The target was a sigma 54 modulation/S30EA-like ribosomal protein from Flavobacterium.

Target sequence: MQIQYNISNIGEEDQRIVERLDDLFNSNLSRFTEKITRLEVHLSDENSHKEGQNDKRCMLEARIAGVSPIAVTSQASSFDEASKIASGKLKNKLDTIFDKLKN

Starting nanobody, numbered sequentially along the chain: QVQLVESGGGLVQAGGSLRLSCTASGRTSSIWDMAWFRQAPGKEREFLATVGWSSGSPYYMDSVKGRFTISRDKGKNTVYLQMDSLKPEDTAVYYCTAEDIDNPEDDYWGQGTQVTVSS

Here is the predicted structure of the unmutated complex.
Amino acid sequence: MQIQYNISNIGEEDQRIVERLDDLFNSNLSRFTEKITRLEVHLSDENSHKEGQNDKRCMLEARIAGVSPIAVTSQASSFDEASKIASGKLKNKLDTIFDKLKN
Amino acid sequence: QVQLVESGGGLVQAGGSLRLSCTASGRTSSIWDMAWFRQAPGKEREFLATVGWSSGSPYYMDSVKGRFTISRDKGKNTVYLQMDSLKPEDTAVYYCTAEDIDNPEDDYWGQGTQVTVSS
């Protein structure tokens, strides 16, 4: 599984964040690593209500051979939290899609 | 159209337990994920846990891991939140959410159930 990062409006582009997210996505999506050819990760700082603490957005888009791209989004107070939520959502969506296909 | 109804909220003493239920009705066959959030007065909405509808696999935020347990019963179209070792800080309105596989940008939300933890 290839993981591609697109990061915008992040004040500090920390190589450690990519390493943490690599570990997160490979762990949480481990059941699908042979099916996902590419996981696109989009991180952005949403500036709605500057005083709000849920302004970090993560969007995941999974590319699977023979299947339309599958996307999920989340927002939270940090990119780590947003990415954790999004990875859980993507896992749940993939479980549902592949369960319907096998029936 | 999916309707979500929470129940099981109420007043409990610190250290106590509550079990919240959320039953989905309507067009439920396309639900792929159900989750619990909470919101205390004057605070932002907080994500707590989610469970995959097909797999039953849970995911928890660190703030509730070990104290709260999310589960689901597909036959009853119901998700549960077992809350143990409750603290006054857990006082909030608890919301159930569901995501439709065909509508990934919007969640269905219940009206919420109040949980009050007294010291």

All structures and effects here were computed, and none was confirmed by experiment.

The binder was first altered by V51->T/G52->E/S57->T, and its predicted grip loosened. These CDR2 residues had only brushed the target's N92, with S57 also near K91. The mutant had no reliable placement, so any cause is a guess, but glutamate may have been too large for the glycine's space.

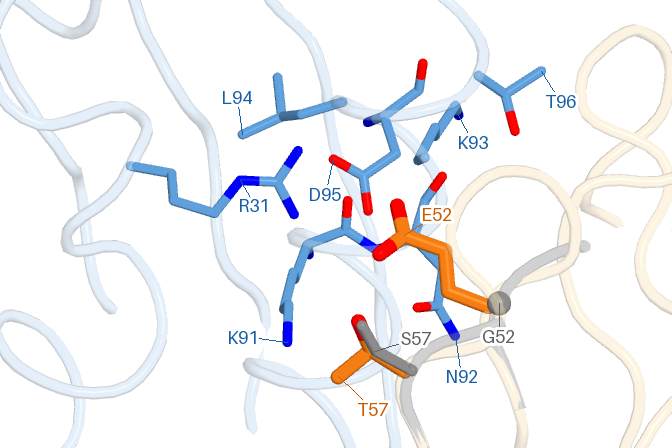
G52->E and S57->T overlaid on the earlier pose near target K91, N92 and D95, with old side chains gray, new ones orange and target residues blue. Only one of the repeated predictions is pictured each time, with dashes for its possible hydrogen bonds; the text counts only contacts that most of the models share.

With W32->Y/P58->T, predicted binding stayed about level. In CDR1, tyrosine kept the tryptophan's contacts with target N92, K93 and T96 but gave up V72 and K89. Binder position 58 made no lasting contact either way. A smaller ring seemed adequate, but the starting design remained the incumbent, the best so far.

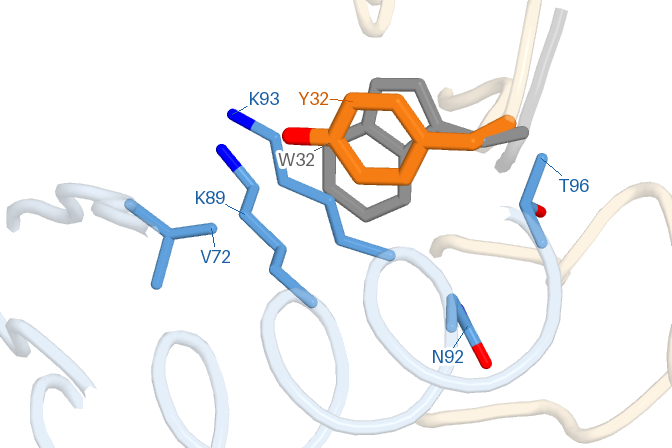
W32->Y beside target V72, K89, N92, K93 and T96.

Y59->W/E99->P/I101->P read as a probable loss in predicted affinity. The binder's Y59 had rested on target K84, while in CDR3, E99 had formed a salt bridge with K89 and I101 had lain against K93, T96 and I97. No dependable complex emerged. Proline restricts the backbone, so the pair may have distorted CDR3.

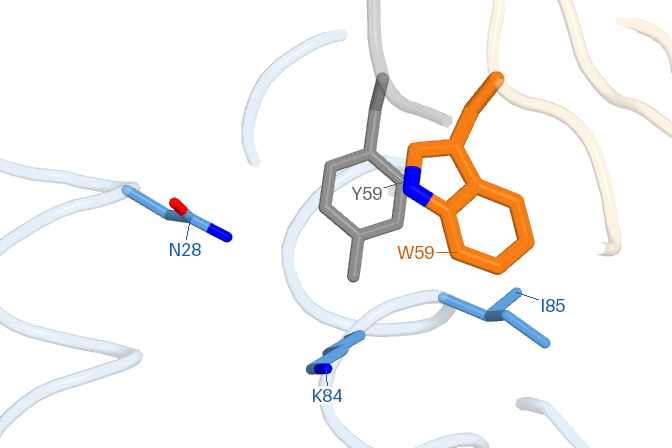
Y59->W near target N28, K84 and I85.

The S30->I/V51->T substitutions compromised predicted affinity. The original residues had merely grazed target K100 and N92, respectively, and the mutant could not be placed with confidence. Such light contacts did not explain the loss, though V51->T had now appeared in two weaker mutants.

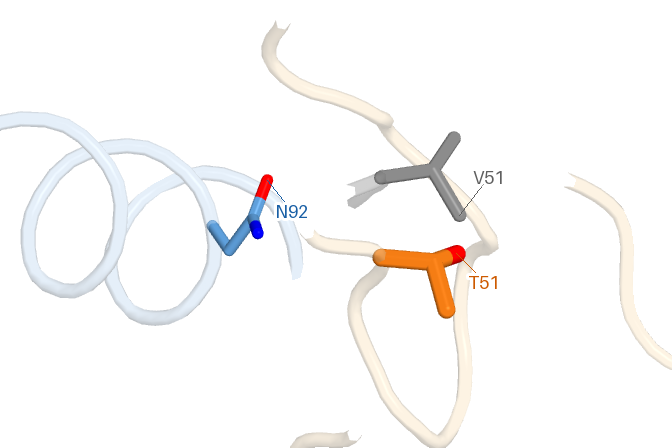
V51->T near target N92.

S29->K/Y59->K/I101->M performed worse than the incumbent in the prediction. Binder S29 had had no regular partner, but the other substitutions replaced side chains resting on the target's helix. The binding mode became uncertain. Lysine at 59, in place of a ring against target K84, could have introduced charge repulsion.

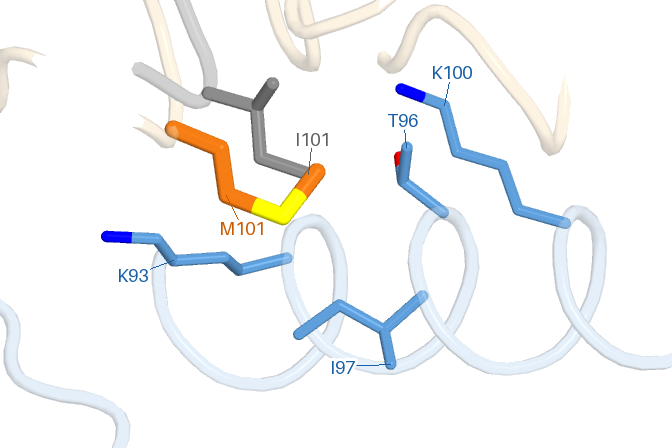
I101->M near target K93, T96, I97 and K100.

The computed outcome for S29->A/S30->P/S54->E was a loss, with no trustworthy structure. Of the binder's serines, S30 had skimmed target K100, and S54 had sat at the edge of D95, T96 and D99. Glutamate may have been repelled by those aspartates, or proline may have reshaped CDR1.

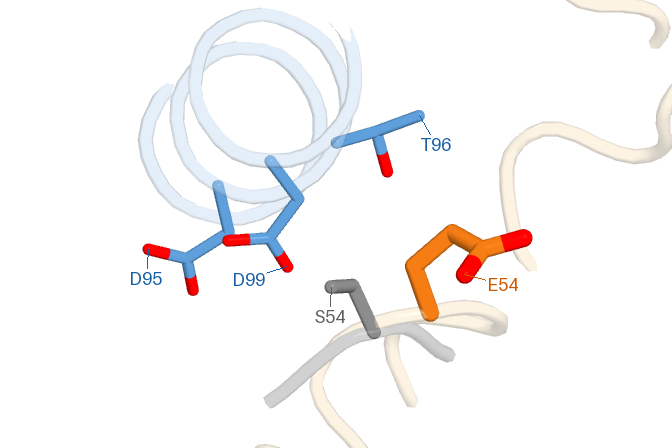
S54->E near target D95, T96 and D99.

The binder was next altered by W32->Y/P104->I, and its predicted grip tightened greatly. Tyrosine lay against target K89, N92, K93 and T96, while isoleucine settled onto A71, a strand residue that proline had hardly reached. Elsewhere, binder F37 met target I85, and F47 and I101 gained backbone hydrogen bonds to E81 and K93, although D33 and M61 lost some packing.

Since W32->Y had changed little alongside P58->T, the likelier contributor was P104->I, perhaps by supplying nonpolar bulk and freeing the backbone. This mutant became the incumbent.

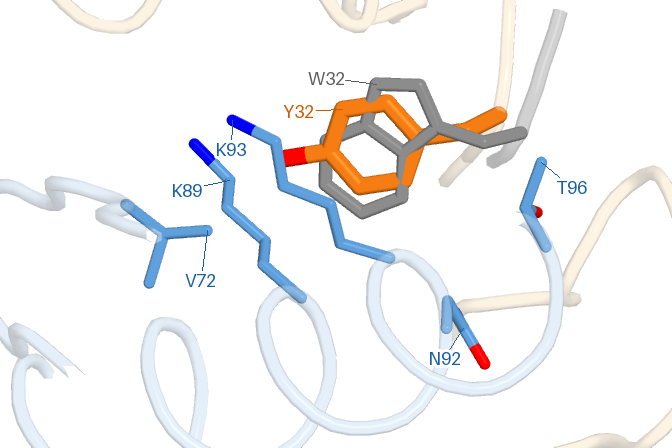
W32->Y among target V72, K89, N92, K93 and T96.

With Y32->F/S57->Q/I104->V, predicted binding fell sharply. Phenylalanine and valine kept their predecessors' contacts and both reached target V72, while glutamine stayed marginal to K91 and N92. Farther away, binder F37 left target I85, and E44 lost its hold on the Q53 and N54 loop. The local contacts gave no clear reason for so large a drop.

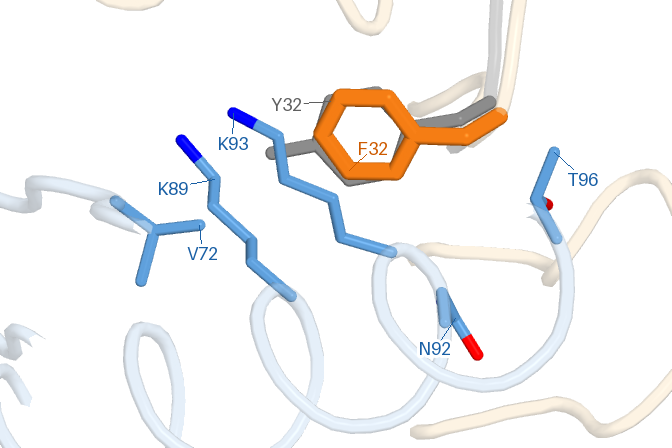
Y32->F beside target V72, K89, N92, K93 and T96.

Y32->R/T50->P/E99->R looked like a large loss in predicted affinity, and no credible complex was found. Binder Y32 had leaned on target K89 and K93, and E99 had paired with K89, so both arginines plausibly faced like charges. Proline at 50, where threonine had just touched target N92, may also have disturbed the fold.

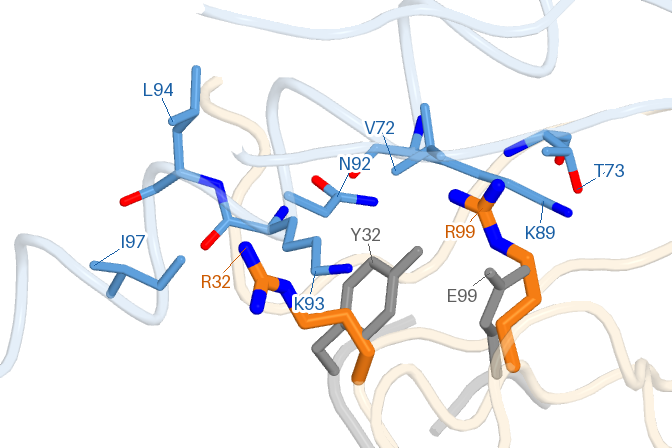
Y32->R and E99->R overlaid on the earlier pose near target K89, N92 and K93.

The D33->N/E99->Q/D102->G substitutions boosted predicted affinity greatly. Asparagine kept the hydrogen bond to target N92 and added packing against it. Glutamine stayed on K89 without the salt bridge, position 102 remained out of steady contact, and binder S57 gained a hydrogen bond to target K91.

Each substitution removed a negative charge. Neutral amides cost less to strip of water than carboxylates, which may have helped, though none was tested alone. All three were carried forward.

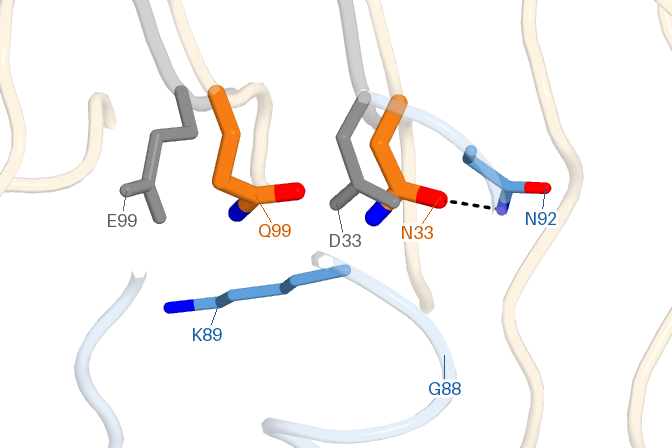
D33->N and E99->Q beside target G88, K89 and N92.

S57->R/I101->L/I104->P performed far worse than the incumbent in the prediction. Arginine gave up the hydrogen bond to target K91 and approached the like-charged R31. Leucine traded T96 and a backbone bond to K93 for contact with I97 and K100. Proline lost the packing on A71 and V72 and the backbone hydrogen bond to T73, consistent with its inability to donate one.

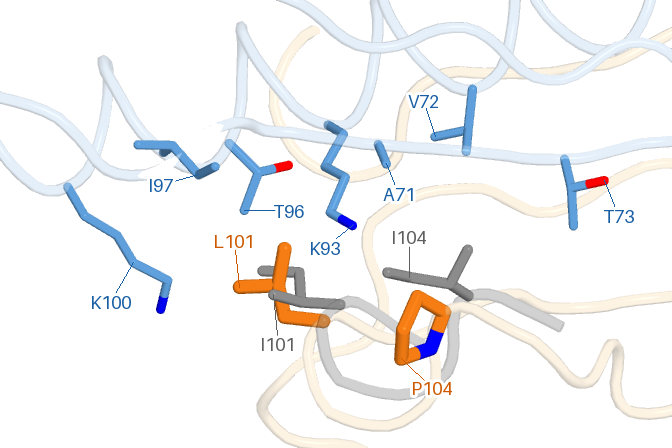
I101->L and I104->P near target A71, V72, T73, K93, I97 and K100.

The computed outcome for G52->D/E105->R was a large loss, with no convincing placement. Binder E105 had formed a salt bridge with the target's R57, so the reversal presumably turned attraction into repulsion. Replacing G52, near target N92, with an acid had also accompanied a loss before.

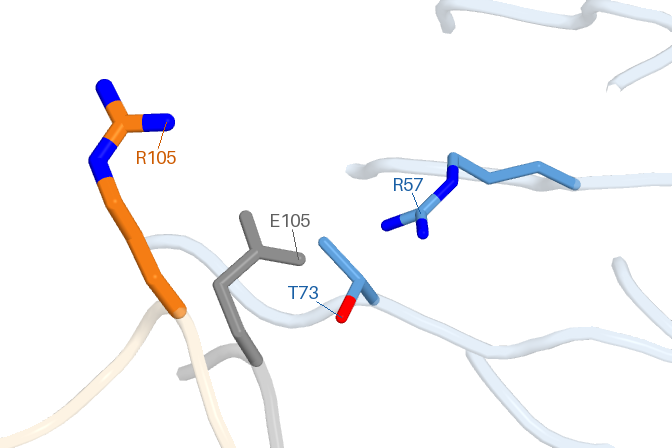
E105->R near target R57 and T73.

The binder was then altered by Y32->F/Y59->P, and its predicted grip loosened greatly. Phenylalanine touched the same target residues as tyrosine, but proline scarcely reached K84, and binder M61 lost that lysine too. Uncovering K84 was a plausible cause. Still, both mutants carrying F32 had fared badly, so the tyrosine hydroxyl may have mattered.

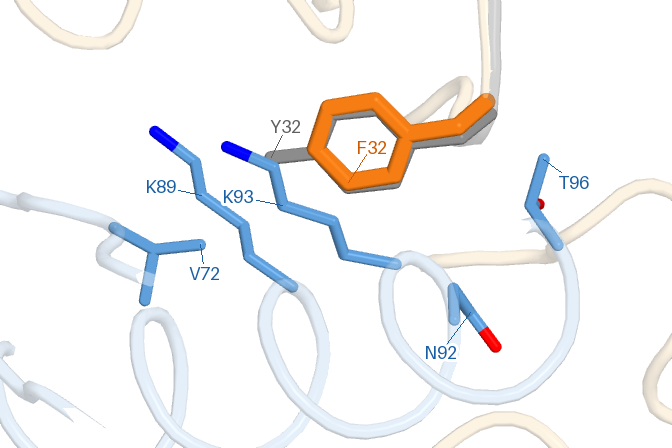
Y32->F against target K89, N92, K93 and T96.

With S55->N/I104->D, predicted binding went down. Asparagine gained a hydrogen bond to target D95. Aspartate kept the backbone bond to T73 but lost the packing on A71 and V72, suggesting that this patch preferred a nonpolar partner.

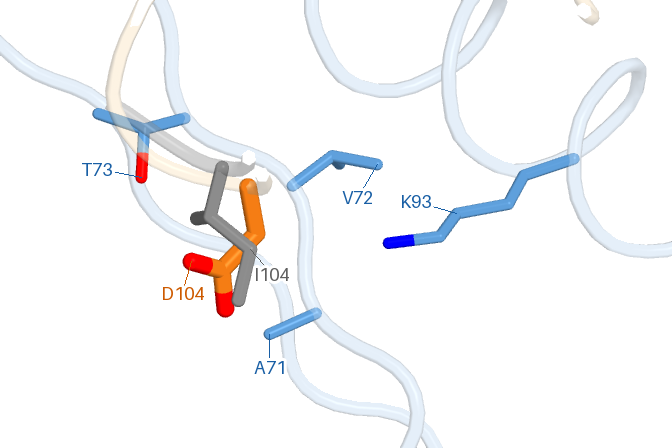
I104->D beside target A71, V72, T73 and K93.

T50->N/S54->T/I101->L read as a probable gain in predicted affinity. N50 lightly touched target I85, G88, K89 and N92. T54 kept the serine's packing on T96 and added a hydrogen bond to it, along with contact with D99. Leucine again lay along K93, I97 and K100, which suggested that its companions had caused the earlier loss. The credit could not be divided, and this mutant became the incumbent.

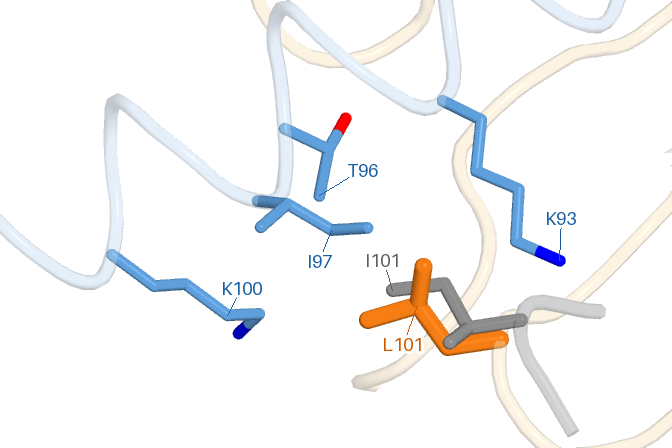
I101->L beside target K93, T96, I97 and K100.

The N33->E/L101->D substitutions severely compromised predicted affinity. Glutamate kept the hydrogen bond to target N92 and gained a salt bridge with K89, but no longer packed on N92. Aspartate lost I97 and only grazed K93 and K100. Binder T54 also lost its packing on T96, and S57 its bond to K91. The new charge pair apparently could not repay these losses.

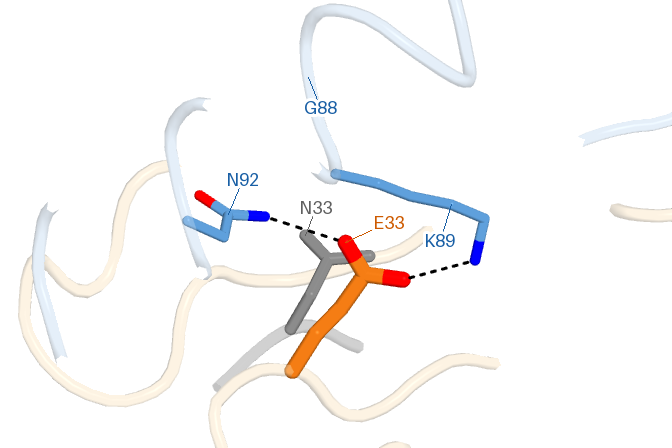
N33->E beside target G88, K89 and N92.

The best design overall, predicted to bind far better than the start, carried W32->Y/D33->N/T50->N/S54->T/E99->Q/I101->L/D102->G/P104->I.

Final sequence: QVQLVESGGGLVQAGGSLRLSCTASGRTSSIYNMAWFRQAPGKEREFLANVGWTSGSPYYMDSVKGRFTISRDKGKNTVYLQMDSLKPEDTAVYYCTAQDLGNIEDDYWGQGTQVTVSS

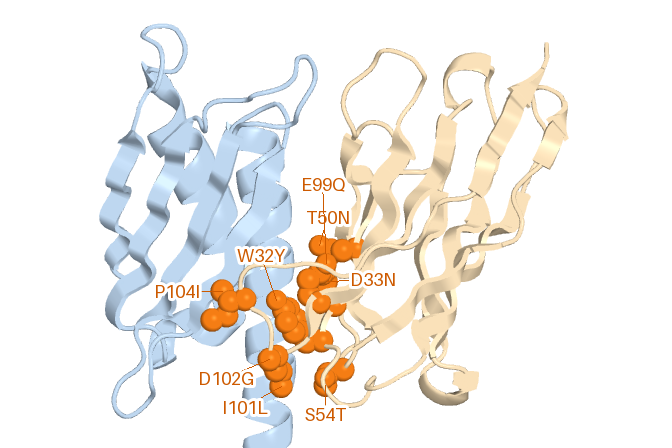
The whole final complex, with the target pale blue, the binder pale orange and side chains differing from the start as orange spheres.

The predictions favored covering the target's lysine-rich helix with uncharged side chains: tyrosine at binder position 32 against K89, N92, K93 and T96, amides at 33 and 99 facing N92 and K89, and leucine at 101 along K93, I97 and K100. They also favored small hydroxyl residues at 54 and 57 for T96 and K91, tyrosine at 59 over K84, and isoleucine at 104 on the strand at A71 and T73.

The binder's F37 and F47 covered target I85, its E44 and R45 held the N54 loop, and its E105 and D107 paired with target R57 and K89. The predictions disfavored mutants that put positive charges near the target's basic residues, acids in place of nonpolar contacts or G52, or prolines at the interface. Because substitutions always came in groups, each single-position preference remains an inference.